# Side-chain changes in a minibinder against a bacterial dinitrogenase iron-molybdenum cofactor biosynthesis domain-containing protein

The target was a bacterial dinitrogenase iron-molybdenum cofactor biosynthesis domain-containing protein.

Target sequence: MKVVVSATGDNLSARVDRRFGRCPWFLFVDTESLKCEAIVNESADAASGAGTACAQLALEKEVDVVISGQVGPNAYEVLKQGGVKICIVPQDISVREAIDRFKNNELKQMEMRVF

Starting minibinder sequence: SDELEYYFKKLLKKKMEERQPLFEKLIDLLEKKLKESKNNKKLKRKVKIYIIGLRVMMRVNLRKLYDDDDYYYDEYDDNDEDIKYMLRRLKKLQ

All structures and changes in binding described here were predicted by computation, and none was observed experimentally.

(1) The first mutant combined E81A and R89K in the binder's fourth helix and was computed to be unfavorable. Glu81 had hydrogen-bonded to target Ser43 and lain against Ser43, Ala46 and Ala50, whereas alanine only grazed the target. Lys89 kept the positive charge of Arg89 but lost its salt bridge to target Glu60. Either loss could have been responsible, and the starting sequence remained the working design, the basis for the next comparison.

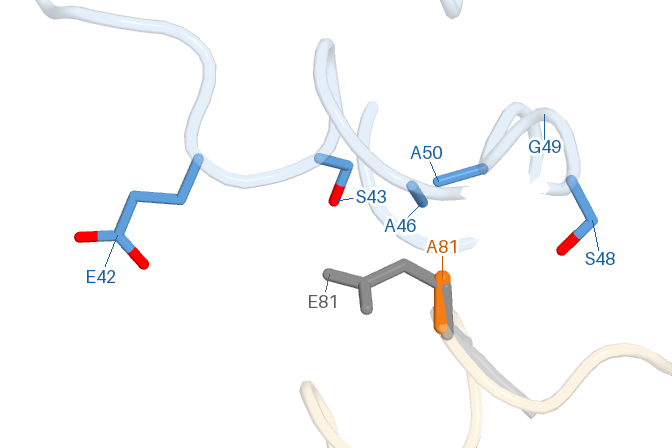
E81A, with the old side chain gray, the new one orange and target residues, including Ser43, Ala46 and Ala50, blue. Dashes in these pictures mark polar contacts in a single prediction; the text follows the consensus of the predictions, so the two can differ.

(2) Shortening a third-helix side chain through I49V was computed to be unfavorable. Valine met the same target residues as isoleucine, Gln56, Leu59 and Glu60, but binder Tyr85 lost its hydrogen bond to Glu60. With one carbon fewer, valine probably filled this site less well. Ile49 was retained.

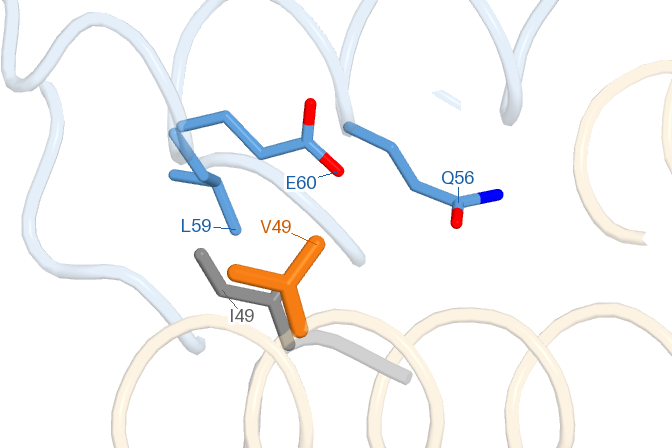
I49V beside target Gln56, Leu59 and Glu60.

(3) G53T, in the third helix, was computed to be favorable and entered the working design. Glycine had scarcely reached target Thr52, while threonine rested against both Thr52 and Gln56, suggesting that it filled a gap. Elsewhere, binder Arg45 exchanged a hydrogen bond to the target's Leu59 backbone for a salt bridge with Glu62, and binder Glu81 shifted from target Ser43 toward Ser48.

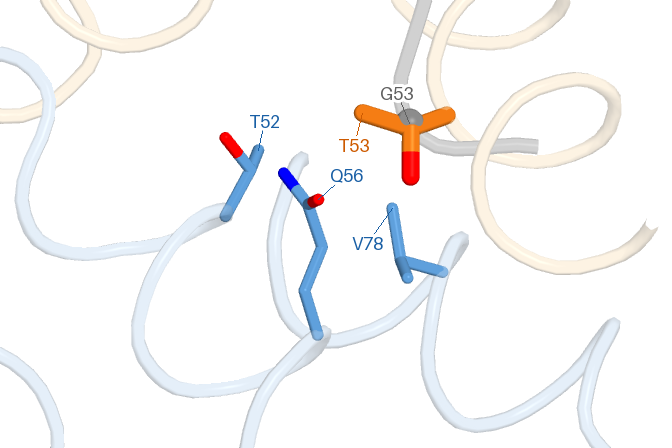
G53T with target Thr52, Gln56 and Val78.

(4) The fourth-helix swap Y85N was computed to be strongly unfavorable and was discarded. Tyrosine had covered target Ala53 and Gln56, but the small, polar asparagine found no lasting contact. Losing the broad aromatic surface apparently outweighed a new hydrogen bond from binder Arg59 to the backbone of target Phe115.

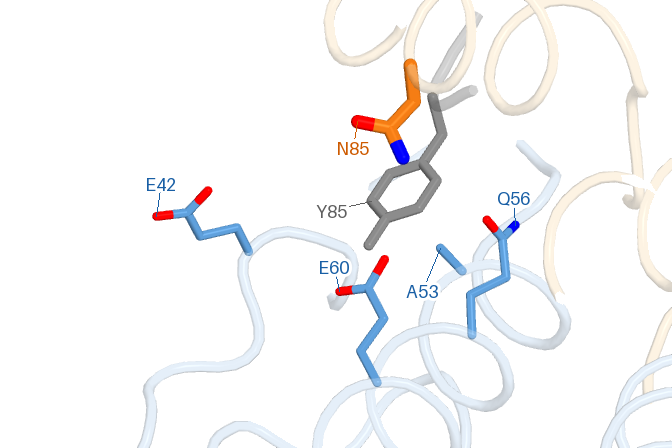
Y85N near target Ala53, Gln56 and Glu60.

(5) An unfavorable result was computed for D82I, in the fourth helix. Aspartate had hydrogen-bonded to target Thr52 and the backbone of Ala53. Isoleucine pressed against both residues and Gln56, but its nonpolar side chain could not replace those bonds. Binder Thr53 and Glu81 gained hydrogen bonds while Val56 left target Asn74, so the added bulk may have disturbed the fit. Asp82 stayed.

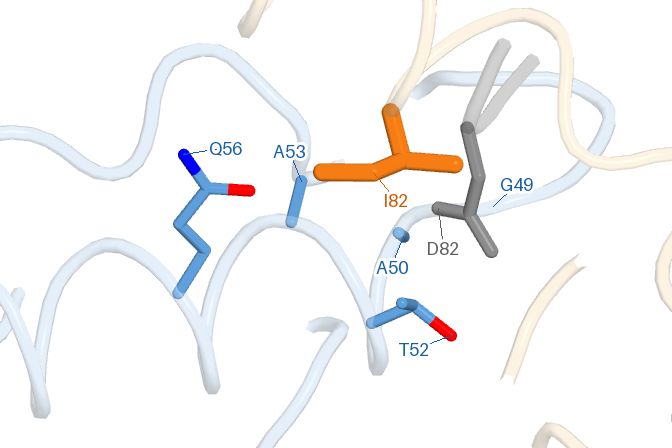
D82I alongside target Thr52, Ala53 and Gln56.

(6) R45H, in the third helix, was computed to be roughly neutral and was not adopted. Histidine still lay against target Glu62, but a hydrogen bond to the target's Leu59 backbone replaced arginine's salt bridge. One polar interaction seemed to compensate for the other.

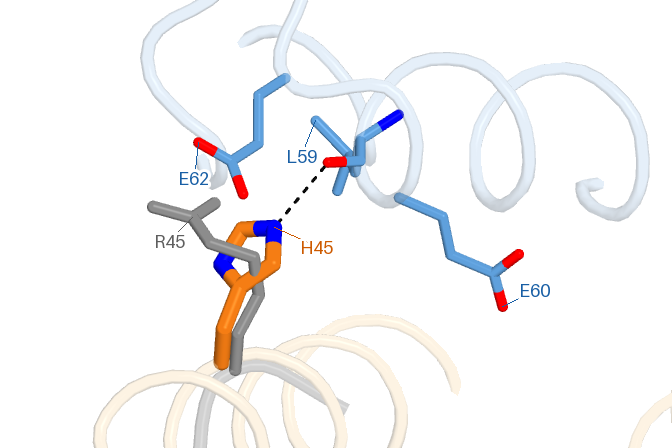
R45H with target Leu59, Glu60 and Glu62.

(7) Little change was computed for the loop swap Y76P. Tyrosine had touched target Arg22 and shared a backbone hydrogen bond with Gly49, whereas proline, which lacks a backbone amide hydrogen, sat against target Ser48. This position appeared to tolerate either arrangement, and the working design kept Tyr76.

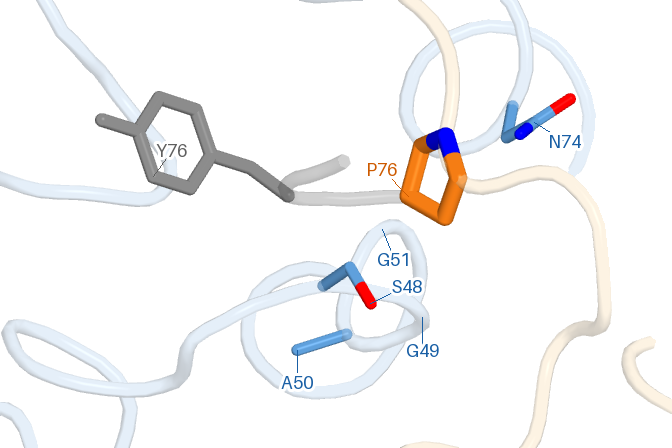
Y76P near target Ser48 and Gly49, with the old binder superimposed on the new pose.

(8) Together, the third-helix swaps I52A and T53N were computed to be strongly unfavorable, and neither was kept. Binder Ile52 had contacted target Val78 and Gln81, and binder Thr53 had contacted target Thr52 and Gln56. The mutant could not be placed reliably on the target. Reduced nonpolar packing was a plausible cause, but the two effects could not be separated.

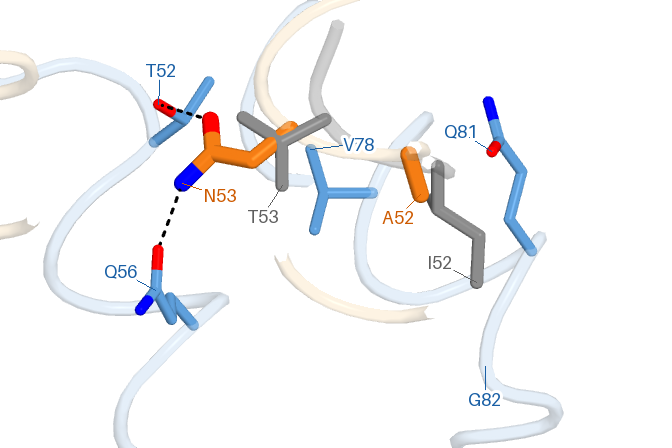
I52A and T53N with target Thr52, Gln56, Val78 and Gln81.

(9) The mutant carrying R45K and Y85L was computed to be highly unfavorable and was set aside. Arg45 had formed a salt bridge with target Glu62, and Tyr85 had lain over target Ala53 and Gln56. Preserving charge at one site and hydrophobicity at the other was apparently insufficient, although the modelled complex was too uncertain to reveal which swap mattered.

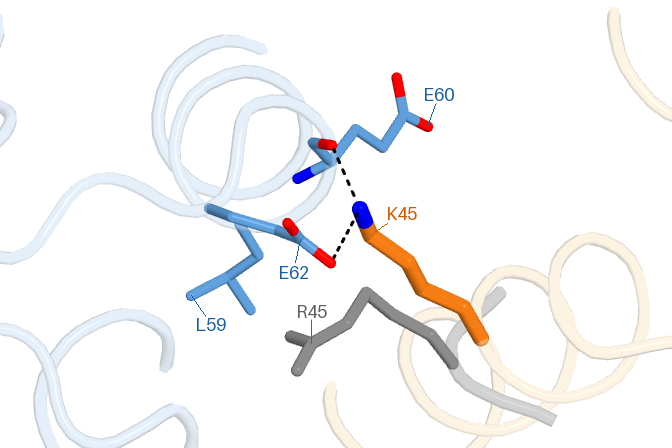
R45K beside target Leu59, Glu60 and Glu62.

(10) Pairing E75D with R89I was computed to be strongly unfavorable, leaving the working design unchanged. Glu75, in a binder loop, had no persistent target partner, whereas Arg89 had paired with target Glu60. Isoleucine cannot form that salt bridge, which made it the likelier cause, but no dependable binding geometry emerged and neither swap was tested alone.

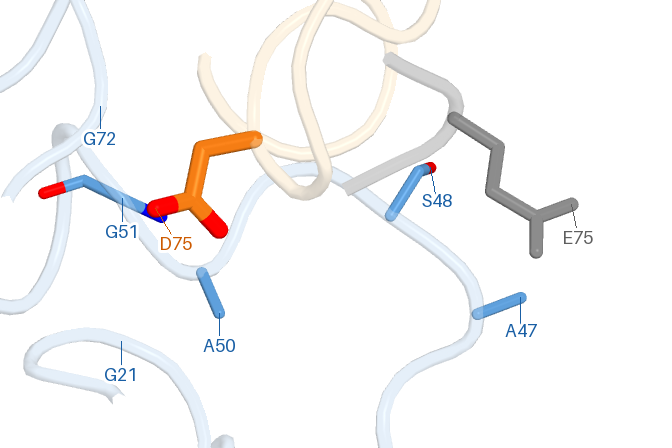
E75D near target Ala47, Ser48 and Ala50, with the mutant superimposed on the earlier design's pose.

(11) A large unfavorable change was computed for I52V with R89I, and both were dropped. The swaps shortened the side chain facing target Val78 and Gln81 and removed the charge facing target Glu60. Support from both binder helices may have suffered, though the mutant's position on the target remained unresolved.

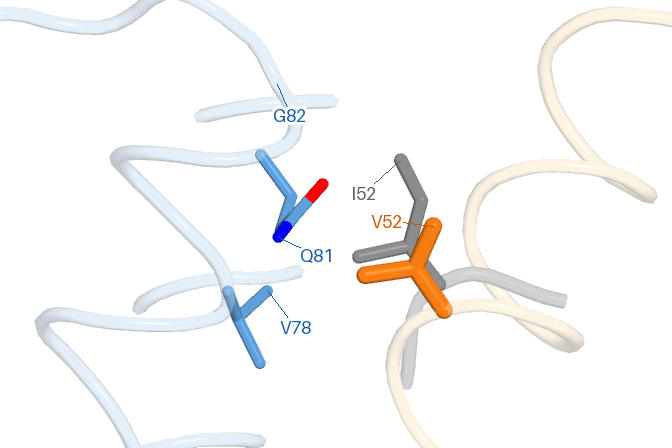
I52V with target Val78, Gln81 and Gly82.

(12) Y50H and R59A, both in the third helix, were jointly computed to be very unfavorable and were not retained. Tyr50 had made no stable target contact, and Arg59 had only brushed target Glu77 and Gln81. The mutant yielded no trustworthy complex, and these sparse earlier contacts did not explain the result.

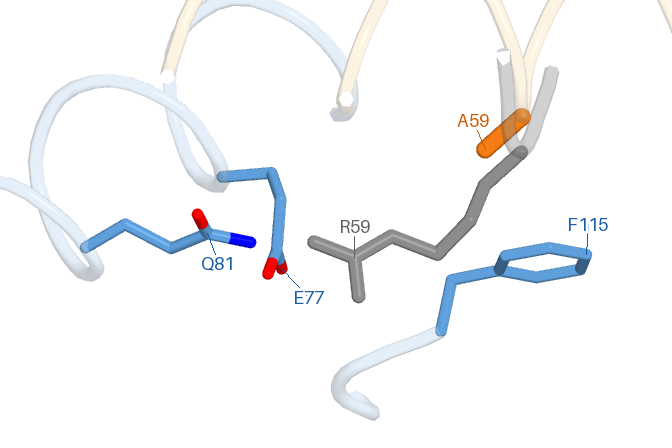
R59A near target Glu77, Gln81 and Phe115.

(13) Combining R59Y with E81D was computed to be strongly unfavorable, so neither swap went forward. Arg59 had been marginally in reach of target Glu77 and Gln81, while Glu81 had rested on the target loop at Ser48 and Gly49. A rigid ring or a shorter acid might have fitted poorly, but without a reliable placement the cause stayed open.

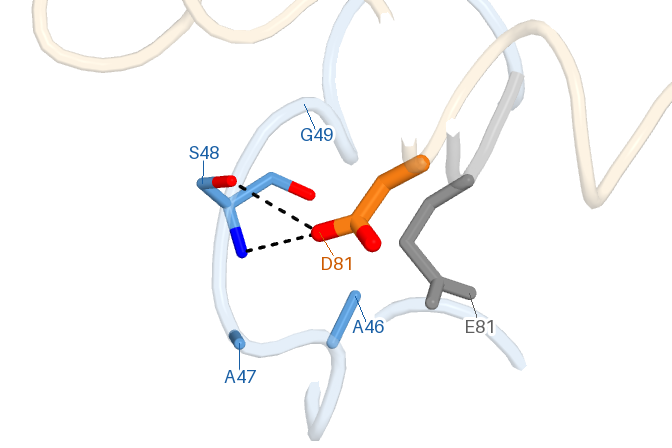
E81D beside target Ala46, Ala47, Ser48 and Gly49.

(14) On its own, I52M was computed to be unfavorable. Methionine kept isoleucine's contact with target Gln81 but reached Gly82 instead of Val78, suggesting that branched isoleucine better suited the nonpolar valine. Binder Arg45 also traded its salt bridge for a hydrogen bond to the target backbone, and binder Glu81 no longer leaned on target Ser48. Ile52 remained.

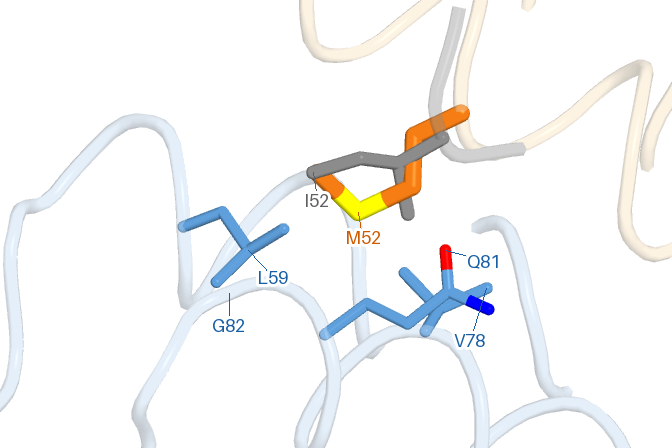
I52M with target Leu59, Val78, Gln81 and Gly82.

(15) The computed effect of Y85Q was strongly unfavorable, and tyrosine was kept. No convincing bound arrangement was found once the ring covering target Ala53 and Gln56 was gone. As with asparagine, a polar amide seemed a poor substitute for that flat surface, even with glutamine's longer reach.

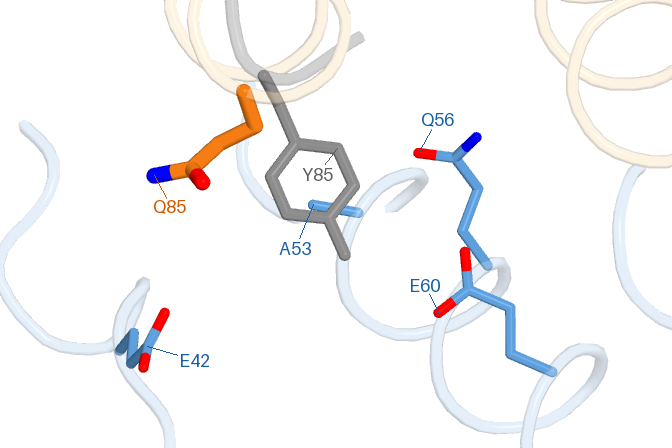
Y85Q alongside target Ala53, Gln56 and Glu60.

(16) R45F with D82H was computed to be unfavorable and was not carried forward. Phenylalanine stayed against target Glu62 without the salt bridge. His82 hydrogen-bonded to target Thr52 and Gln56 but lacked aspartate's bond to the Ala53 backbone. Despite new hydrogen bonds elsewhere, binder Val56 left target Asn74, as it had with Ile82. Bulk at position 82 may have contributed, though neither swap was isolated.

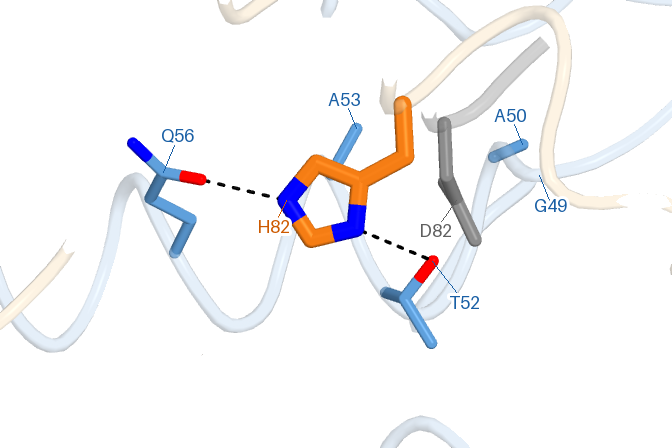
D82H near target Thr52, Ala53 and Gln56.

(17) The double swap V60A and D82A was computed to be strongly favorable, and this mutant became the working design. Position 60, in the third helix, only skimmed target Asn74 before and after. Ala82 gave up aspartate's hydrogen bonds and nestled against target Thr52 and Ala53. Binder Met57 now reached target Thr52, while binder Thr53 and Arg45 gained hydrogen bonds to target Gln56 and the Leu59 backbone, respectively. Smaller side chains perhaps let the helices settle more closely, although this mutant alone could not apportion the benefit.

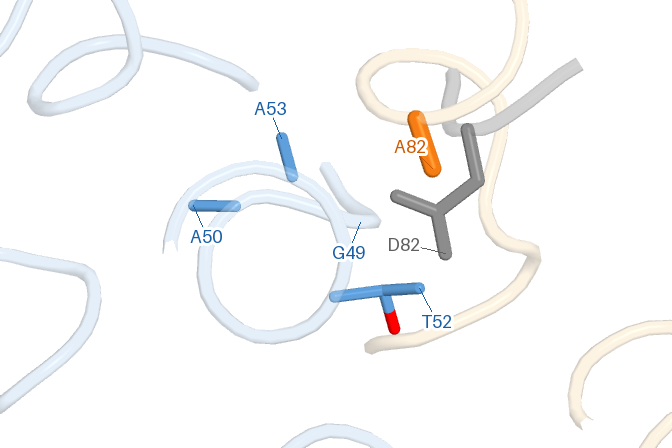
D82A with target Gly49, Ala50, Thr52 and Ala53.

(18) D78N, in the loop preceding the fourth helix, was computed to be favorable and was adopted. Asparagine preserved aspartate's hydrogen bond to target Ser48. The gains lay next door, where binder Asn79 met target Gly49 and the backbone of binder Asp80 hydrogen-bonded to target Ser48. Removing a charge from this acidic stretch may have eased repulsion and helped it fit the target loop.

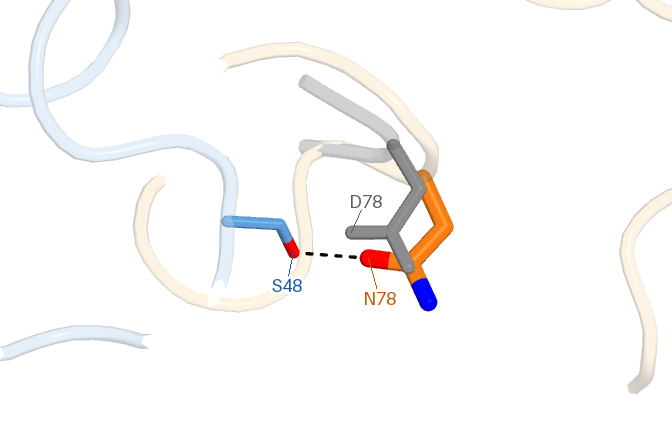
D78N beside target Ser48.

(19) Restoring aspartate through A82D was computed to be unfavorable, so Ala82 stayed. Where alanine had simply packed, Asp82 formed hydrogen bonds with target Gly49, Thr52 and Ala53. However, binder Thr53 lost its bond to target Gln56, and binder Met57 and Asn79 lost their interactions with target Thr52. This isolated a benefit of alanine and suggested that aspartate's hydrogen bonds did not repay the cost of accommodating a larger, charged group.

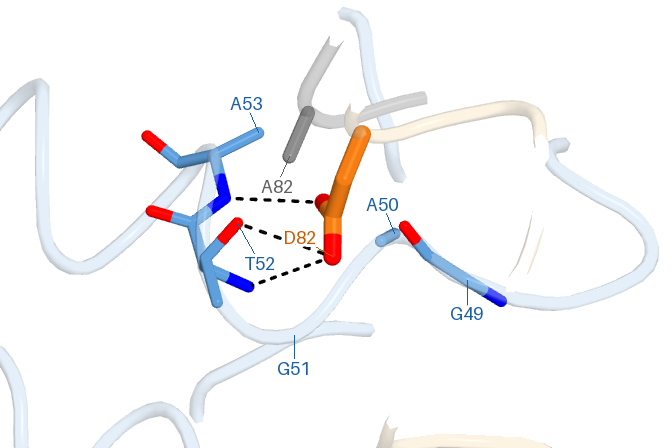
A82D with target Gly49, Ala50, Thr52 and Ala53.

The best design overall was mutant 18, which carried G53T, V60A, D78N and D82A. It was computed to be far more favorable than the starting design, and its interface was predicted with confidence.

Final sequence: SDELEYYFKKLLKKKMEERQPLFEKLIDLLEKKLKESKNNKKLKRKVKIYIITLRVMMRANLRKLYDDDDYYYDEYDNNDEAIKYMLRRLKKLQ

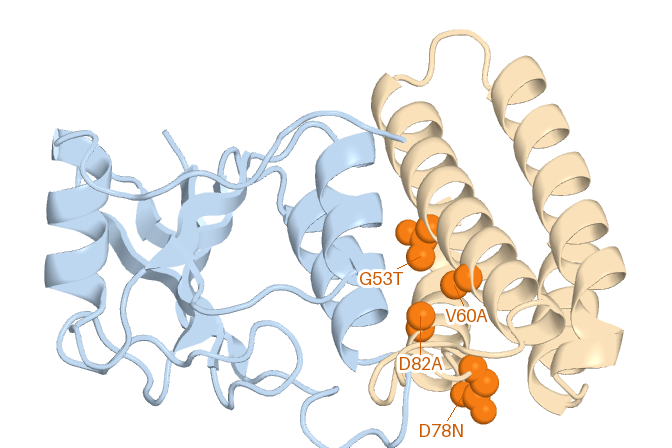
The final complex, with the target pale blue, the binder pale orange and side chains differing from the start as orange spheres.

Against this target, the predictions favored closely fitted side chains along the binder's third helix. Ile49 suited target Gln56, Leu59 and Glu60, Ile52 suited target Val78 and Gln81, and Thr53 filled space beside target Gln56. On the fourth helix, they favored a small, uncharged Ala82 against target Thr52 and Ala53, and an aromatic Tyr85 across target Ala53, Gln56, Leu57 and Glu60. In the loop, neutral Asn78 was preferred to aspartate beside target Ser48.

Around these contacts, binder Arg45, Arg59, Arg88 and Arg89 paired with target Glu62, Glu77, Glu42 and Glu60, respectively. Their individual importance was less certain, since histidine was tolerated at 45, positions 59 and 89 changed only in double mutants, and 88 was never varied. The contributions of binder Ala60 and Glu81 were likewise not isolated. The predictions argued against shortening Ile49, replacing Ile52 with methionine, exchanging the Tyr85 ring for an amide, or placing bulk or negative charge at position 82, even when that residue gained hydrogen bonds.